Interviewer: The target is a polymerase beta nucleotidyltransferase domain-containing protein from Colwellia: MVIDLNTQLITALKQYFPDIKLLYLFGSHVSNQAHKNSDIDLAVLLANKISTVTRWEIQQELAVEFNVDVDLIDLLSASTVMQNEIVNKGNCLYDAKDYKGEFEMQVMSMYQHLNEERSSLLTAFKGE

Our first lead is this 63-residue minibinder: METIREEIARELIREIEELQIRFVRFIKKHGGTISRKRKERVISRFEERLEELEEELEAVLAQ

Co-folded model of the target and the binder:
């Protein structure tokens, strides 16, 4: 019996981040374009930002474990545009204590605010 | 007294040193068990990250 990839990812990420709040999988593995050598794209929500060197090291450890390239996004350090992409197109694999709902609402609100700041600059397009 | 720019530069130098230390440790830990292809990929990703930090440091020092 083979443990599925999602279970393996949850186990691995909880080992590195015991206090992880959320784990998302995104990219080709969510869009059904994955094959056995596809990169793994992960995003984590933690209590605090992680150092870029620690994030880099964990990426390489995961790449050894899963034998493919791994990209690890720290959601606290990511742009609102990137957060919105992950929340809407990604798959939340793990939620430690009902963090998903509040986080996704915050991302949506910030993304709407960003778009509202642009809307005055785009009024010409609306008058088309 | 150290300026904000000097503090940023010092932090980048520390990150570069830490990255190099962690890379050496990673190779010692895994070098005998990972494939040549995986090893080459890790080296390439290390070089990319190092270049990013060095470029950031140069930008700060060029103020």
């Amino acid at each position: 019996m083979v443990i599925d990839l999602n279970t393996q990812l949850i186990t691995a990420l909880k080992q590195y981040f015991p206090d992880i709040k959320l784990l998302y999988l995104f990219g080709s593995h969510v869009s059904n374009q994955a094959h056995k050598n596809s990169d793994i794209d992960l995003a984590v929500l933690l209590a605090n930002k992680i150092s870029t060197v620690t994030r880099w090291e964990i990426q390489q450890e995961l790449a050894v474990e899963f034998n493919v390239d791994v990209d690890l996004i720290d959601l606290l350090s990511a742009s609102t545009v990137m957060q919105n992409e992950i929340v809407n197109k990604g798959n939340c694999l793990y939620d430690a204590k009902d963090y998903k709902g509040e986080f996704e609402m915050q991302v949506m609100s910030m993304y709407q605010h960003l778009n509202e700041e642009r809307s005055s600059l785009l009024t010409a397009f609306k008058g088309e | 007294m150290e300026t904000i720019r000097e503090e940023i530069a010092r932090e980048l130098i520390r990150e570069i040193e830490e990255l190099q230390i962690r890379f050496v440790r990673f190779i010692k830990k895994h070098g005998g068990t990972i494939s040549r292809k995986r090893k080459e990929r890790v080296i390439s990703r290390f070089e990319e990250r190092l270049e990013e930090l060095e470029e950031e440091l140069e930008a700060v020092l060029a103020q």

Where do they meet?

Designer: Two binder helices cover the target helix from Thr52 to Val64 and the stretch from Asn67 to Asp71. Every residue we discuss from 52 upward is the target's; lower numbers are the binder's. Structures and outcomes alike come from computation, not measurement.

Interviewer: Binder Phe26 rests on target Gln60, Glu61 and Val64, and Arg41 pairs with Asp69. Is F26Y with R41K an upgrade?

Designer: No, it's a large predicted downgrade. Both mutations are conservative, yet no reliable pose emerges to explain the loss.

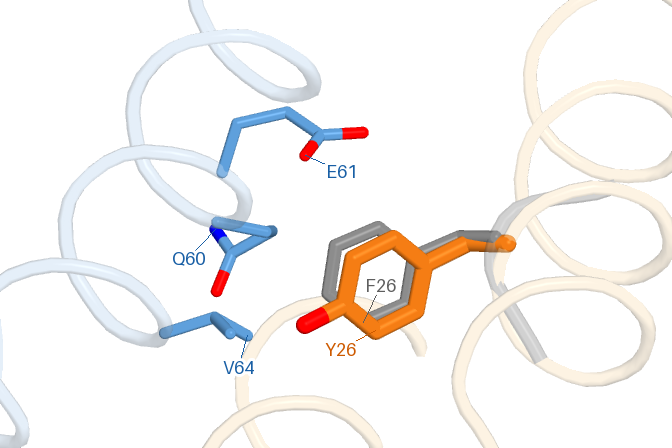
F26Y overlaid on the earlier pose near Gln60, Glu61 and Val64, with the old side chain gray, the new orange and target residues blue. In every panel, a dashed line is a polar contact in that particular model; the text counts only contacts that most of the models share.

Interviewer: Phe23 and Phe46 both touch target Trp56. Does F23S with F46L improve or worsen binding?

Designer: Neither; the prediction is neutral. Ser23 only grazes Trp56, but Leu46 still packs there, so these rings may be dispensable.

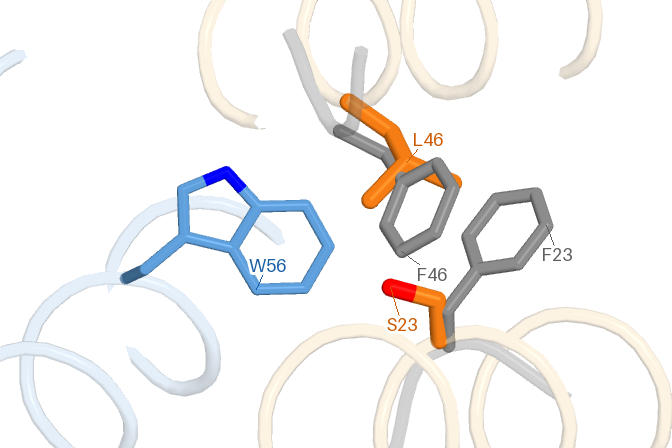
F23S and F46L beside target Trp56.

Interviewer: Arg38 lies against target Ala63 and Val68 and pairs with Asp69. Does a mutant with R38G, F26L and F46E bind more tightly?

Designer: No, predicted binding is far weaker, with no dependable pose. Losing a salt bridge and putting charge against Trp56 could both hurt.

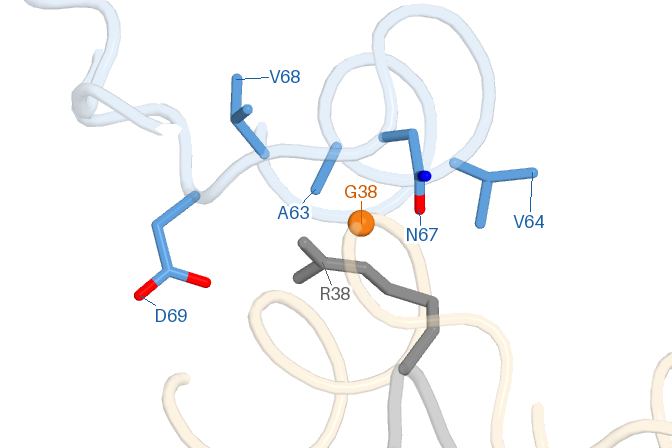
R38G overlaid on the earlier pose near target Ala63, Val68 and Asp69.

Interviewer: Glu18 and Leu19 touch target Val53, and Leu19 also meets Trp56. Is combining E18K, L19M and F26M affinity-enhancing or affinity-reducing?

Designer: It's expected to be strongly reducing. The binder's placement is uncertain, and so is the cause.

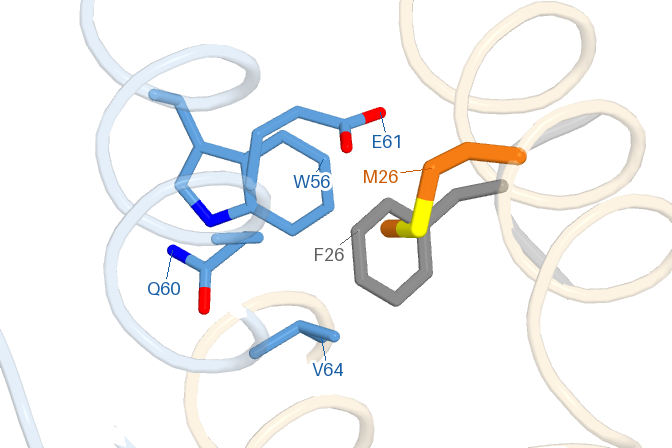
F26M overlaid on the earlier pose near target Trp56, Gln60, Glu61 and Val64.

Interviewer: Arg22 touches target Val53, hydrogen-bonds to Thr54 and pairs with Glu57. What's the likely effect of R22Y with E18P and L19F?

Designer: A large predicted loss, without a credible pose. Proline may disrupt the first helix, and tyrosine cannot replace arginine's charge.

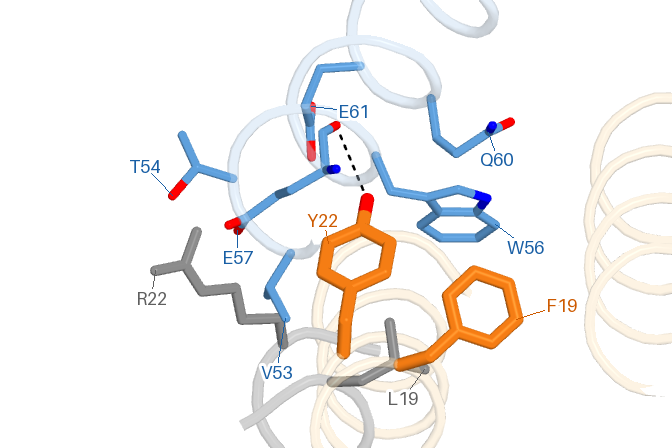
R22Y and L19F near target Val53, Thr54, Trp56 and Glu57.

Interviewer: Ile34, in the binder's loop, touches target Val64. Is binding lost with I34D plus F23Y, beside Trp56?

Designer: Yes, predicted binding declines steeply, and the pose is unresolved. Aspartate probably makes a poor partner for that nonpolar valine, though tyrosine could contribute.

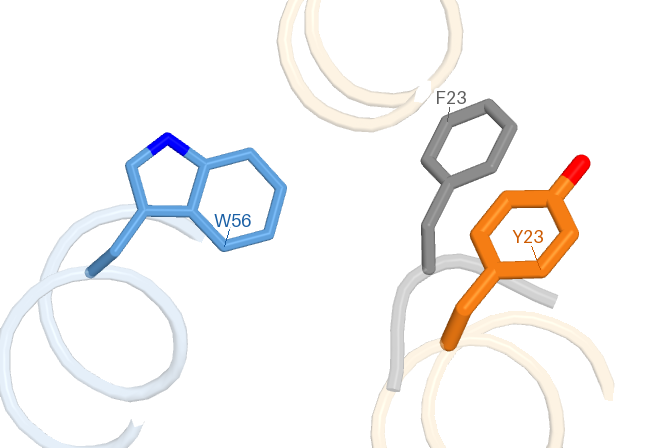
F23Y beside target Trp56.

Interviewer: Arg25 forms a salt bridge with target Glu57. Is R25D with L19E and F26L an upgrade?

Designer: No, it's a severe computed downgrade, lacking a trustworthy pose. The added acids may repel Glu57 and spoil packing on Val53 and Trp56.

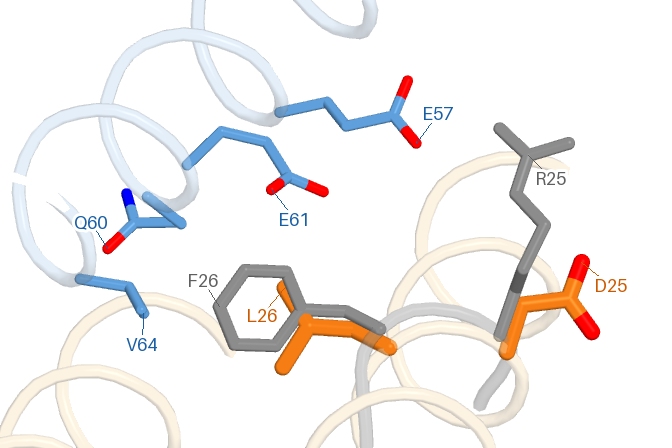
F26L and R25D overlaid on the earlier pose near target Glu57, Gln60, Glu61 and Val64.

Interviewer: Gln20 has no lasting target contact, and Val42 only brushes Trp56 and Gln60. Does Q20K with V42I improve or worsen binding?

Designer: It greatly improves predicted binding, so this mutant becomes the current lead. Lys20 makes no steady contact and Ile42 skims Gln60 and Val64. Arg38 trades Ala63 packing for hydrogen bonding to Asn67, while Leu19 leaves Val53. The contacts hardly explain such a gain; perhaps extra positive charge suits this acidic site, or isoleucine steadies the helix.

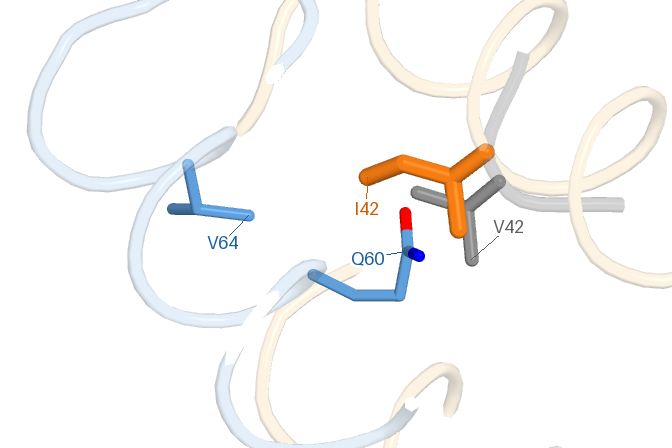
V42I near target Gln60 and Val64.

Interviewer: Arg22 still holds target Thr54 and Glu57, and Ile34 touches Val64. Does R22L with I34A bind more tightly than the current lead?

Designer: No, modelled binding is much weaker. Leu22 packs against Val53, Trp56 and Glu57 without arginine's polar bonds, and Ala34 loses Val64. Either loss could matter.

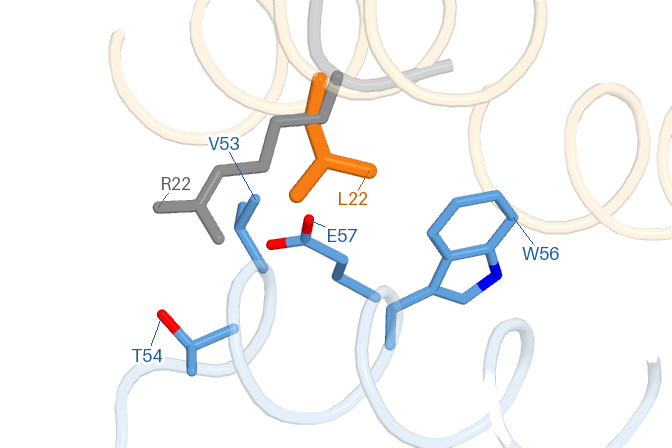
R22L near target Val53, Thr54, Trp56 and Glu57.

Interviewer: Glu15 grazes target Thr52 and Val53; Arg45 bonds to Asp69, Asp71 and the Val70 backbone. Would E15Q, R22K and R45P together enhance or reduce affinity?

Designer: They're expected to reduce it sharply, leaving no clear pose. Proline removes Arg45's charge and probably distorts the second helix.

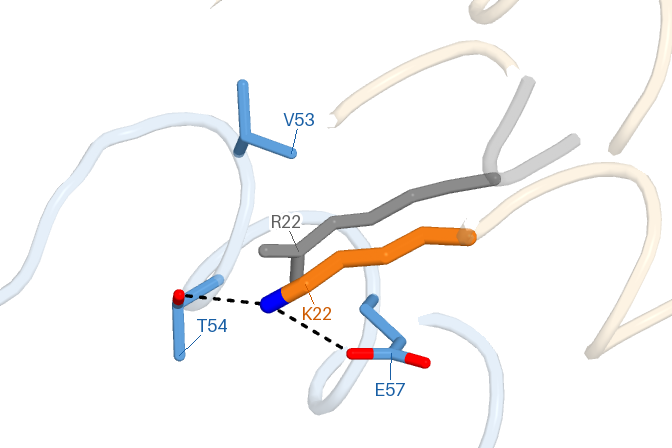
R22K near target Val53, Thr54 and Glu57.

Interviewer: Leu19 and Arg49 touch target Trp56; Arg49 also hydrogen-bonds to Thr52 and sits near positively charged Arg55. What's the likely effect of L19F with R49E?

Designer: No real predicted change, so the current lead stays. Glu49 pairs with Arg55 and Phe19 covers Val53 and Trp56, but Arg22 loses Thr54 and Arg25 loses Glu57. Gains and losses may cancel.

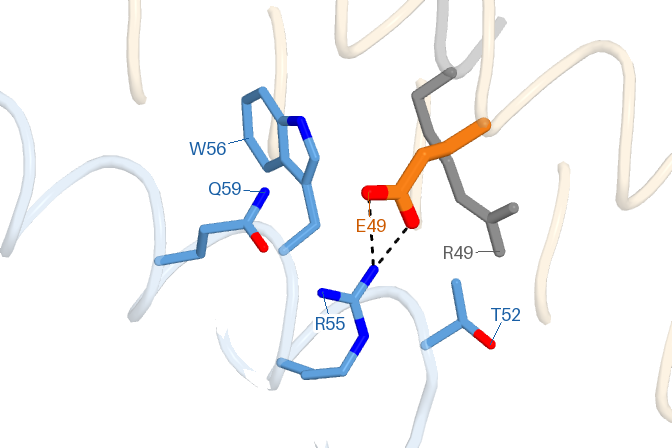
R49E near target Thr52, Arg55 and Trp56.

Interviewer: Lys29 pairs with target Glu61, and Arg38 engages Asn67, Val68 and Asp69. Is binding lost with K29Y and R38Y?

Designer: Yes, it falls heavily in the prediction, with no convincing placement. Removing both salt bridges is a plausible cause.

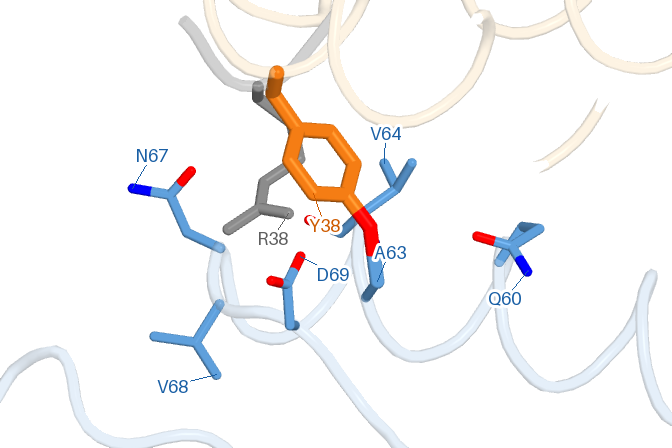
R38Y near target Asn67, Val68 and Asp69.

Interviewer: Is R38E, at that same Asp69 contact, an upgrade when paired with F46I, beside Trp56?

Designer: No, it's a major predicted downgrade. The pose is uncertain, but Glu38 would probably repel Asp69.

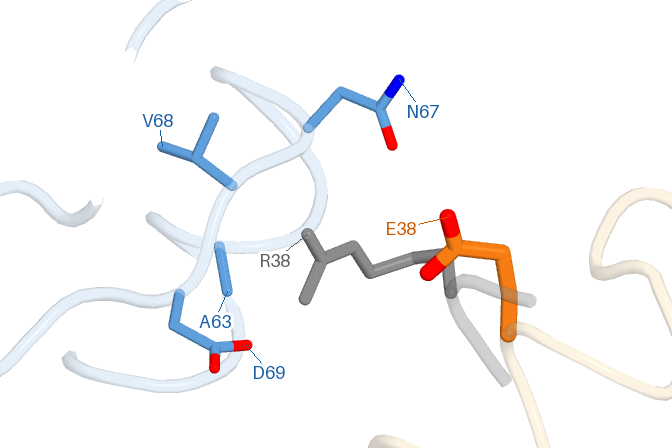
R38E overlaid on the earlier pose near target Asn67, Val68 and Asp69.

Interviewer: Take E15R at the edge by target Val53, R38M at the Asp69 contact and F46M against Trp56. Do they improve or worsen binding?

Designer: They worsen it greatly in the model. Arg15 touches Val53, Met46 keeps Trp56, and Met38 lies along Ala63, Asn67 and Val68. Packing survives, which suggests that Arg38's polar bonds matter.

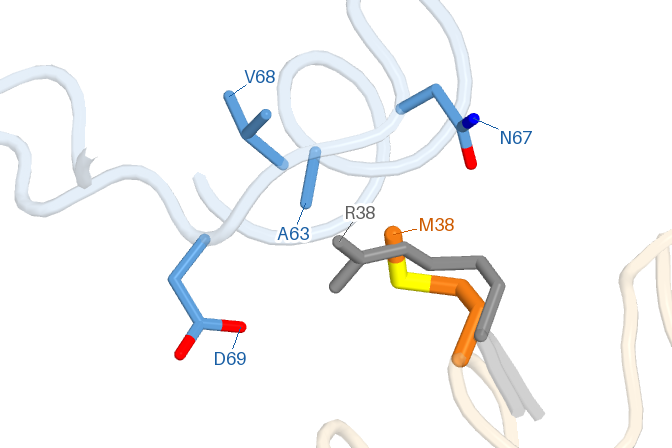
R38M near target Ala63, Asn67, Val68 and Asp69.

Interviewer: Arg22 bonds to target Thr54 and Glu57, while Phe46 meets Trp56. Does R22L with F46L bind more tightly?

Designer: No, computed binding is far weaker. Leu22 touches Val53 and Glu57, and Leu46 keeps Trp56. Since an earlier mutant tolerates F46L, Arg22's missing bonds are the likelier cause.

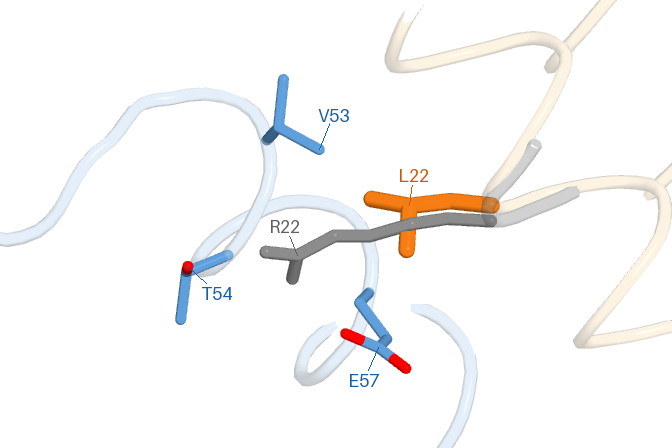
R22L near target Val53, Thr54 and Glu57.

Interviewer: Met1 has no stable target contact, Glu15 skims Thr52 and Val53, and Phe26 covers Gln60, Glu61 and Val64. Are M1S, E15M and F26I together enhancing or reducing?

Designer: They're expected to enhance affinity, and all join the current lead. Met15 packs against Val53, Ile26 meets Trp56, Glu57 and Gln60, and Arg38 regains Ala63, while Ser1 stays free. Better nonpolar packing may explain it, though no mutation earns the credit alone.

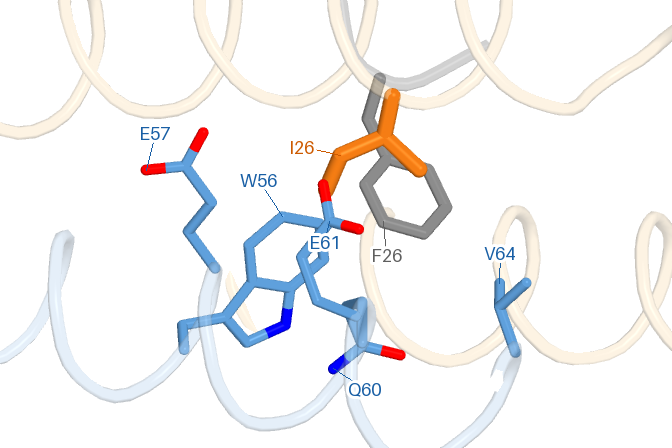
F26I near target Trp56, Glu57 and Gln60.

Interviewer: Neither Ile13 nor Gly32 consistently touches the target. What's the likely effect of I13T with G32K?

Designer: Essentially none is predicted, probably because neither replacement engages the target. They aren't kept.

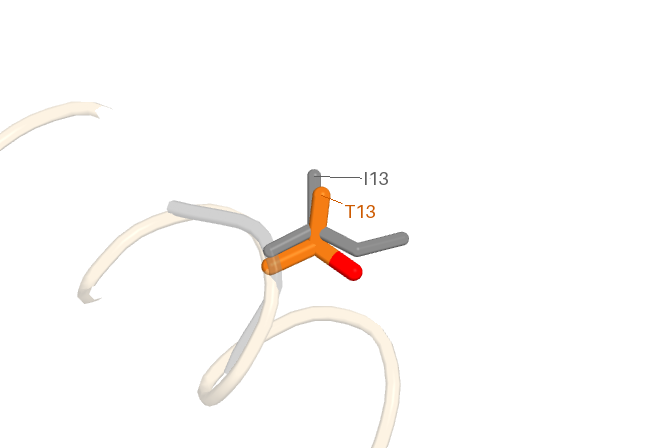
I13T, with no target residue close enough to draw.

Interviewer: Glu18 touches target Val53, Arg22 holds Thr54 and Glu57, and His30 hydrogen-bonds to Glu61 and touches Val64. Is binding lost with E18F, R22Y and H30Y?

Designer: Yes, predicted binding drops sharply, with no settled pose. Bulky rings may crowd the site while sacrificing polar bonds.

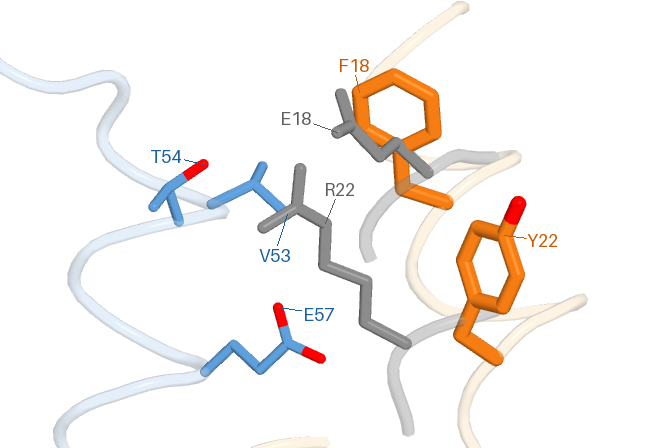
R22Y and E18F overlaid on the earlier pose near target Val53, Thr54 and Glu57.

Interviewer: Which design is best overall?

Designer: The one carrying M1S, E15M, Q20K, F26I and V42I, with a confidently modelled interface and far better predicted binding than the start: SETIREEIARELIRMIEELKIRFVRIIKKHGGTISRKRKERIISRFEERLEELEEELEAVLAQ

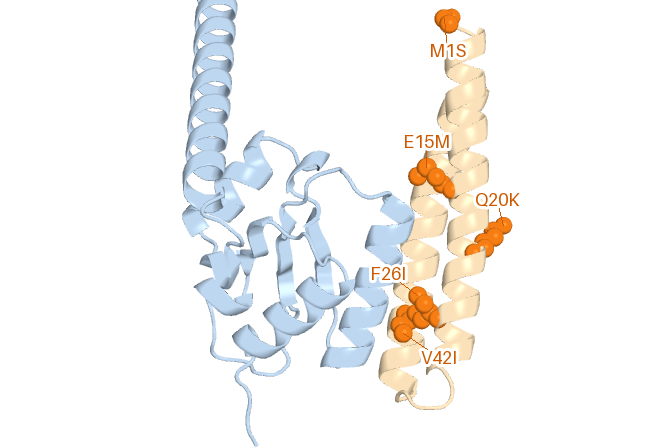
The final complex, with the target pale blue, the binder pale orange and mutated side chains as orange spheres.

Interviewer: So what does this target want?

Designer: The predictions favor nonpolar packing on target Val53 and Trp56, supplied by binder Met15, Leu19, Phe23, Ile26 and Phe46, with some latitude at 19, 23 and 46. Ile34 and His30 cover Val64.

Around that patch, they favor positive side chains facing the target's acids: Arg22 and Arg25 at Glu57, Lys29 at Glu61, Arg38 and Arg41 at Asp69, and Arg45 at Asp71. The case is strongest for Arg22 and Arg38, since every mutant replacing either fares far worse, though always alongside other mutations. Lys20 and Ile42 are favored as a pair despite little direct contact.

They disfavor prolines within the helices, acids facing the target's acids or nonpolar patches, and trading those arginines' polar bonds for packing alone.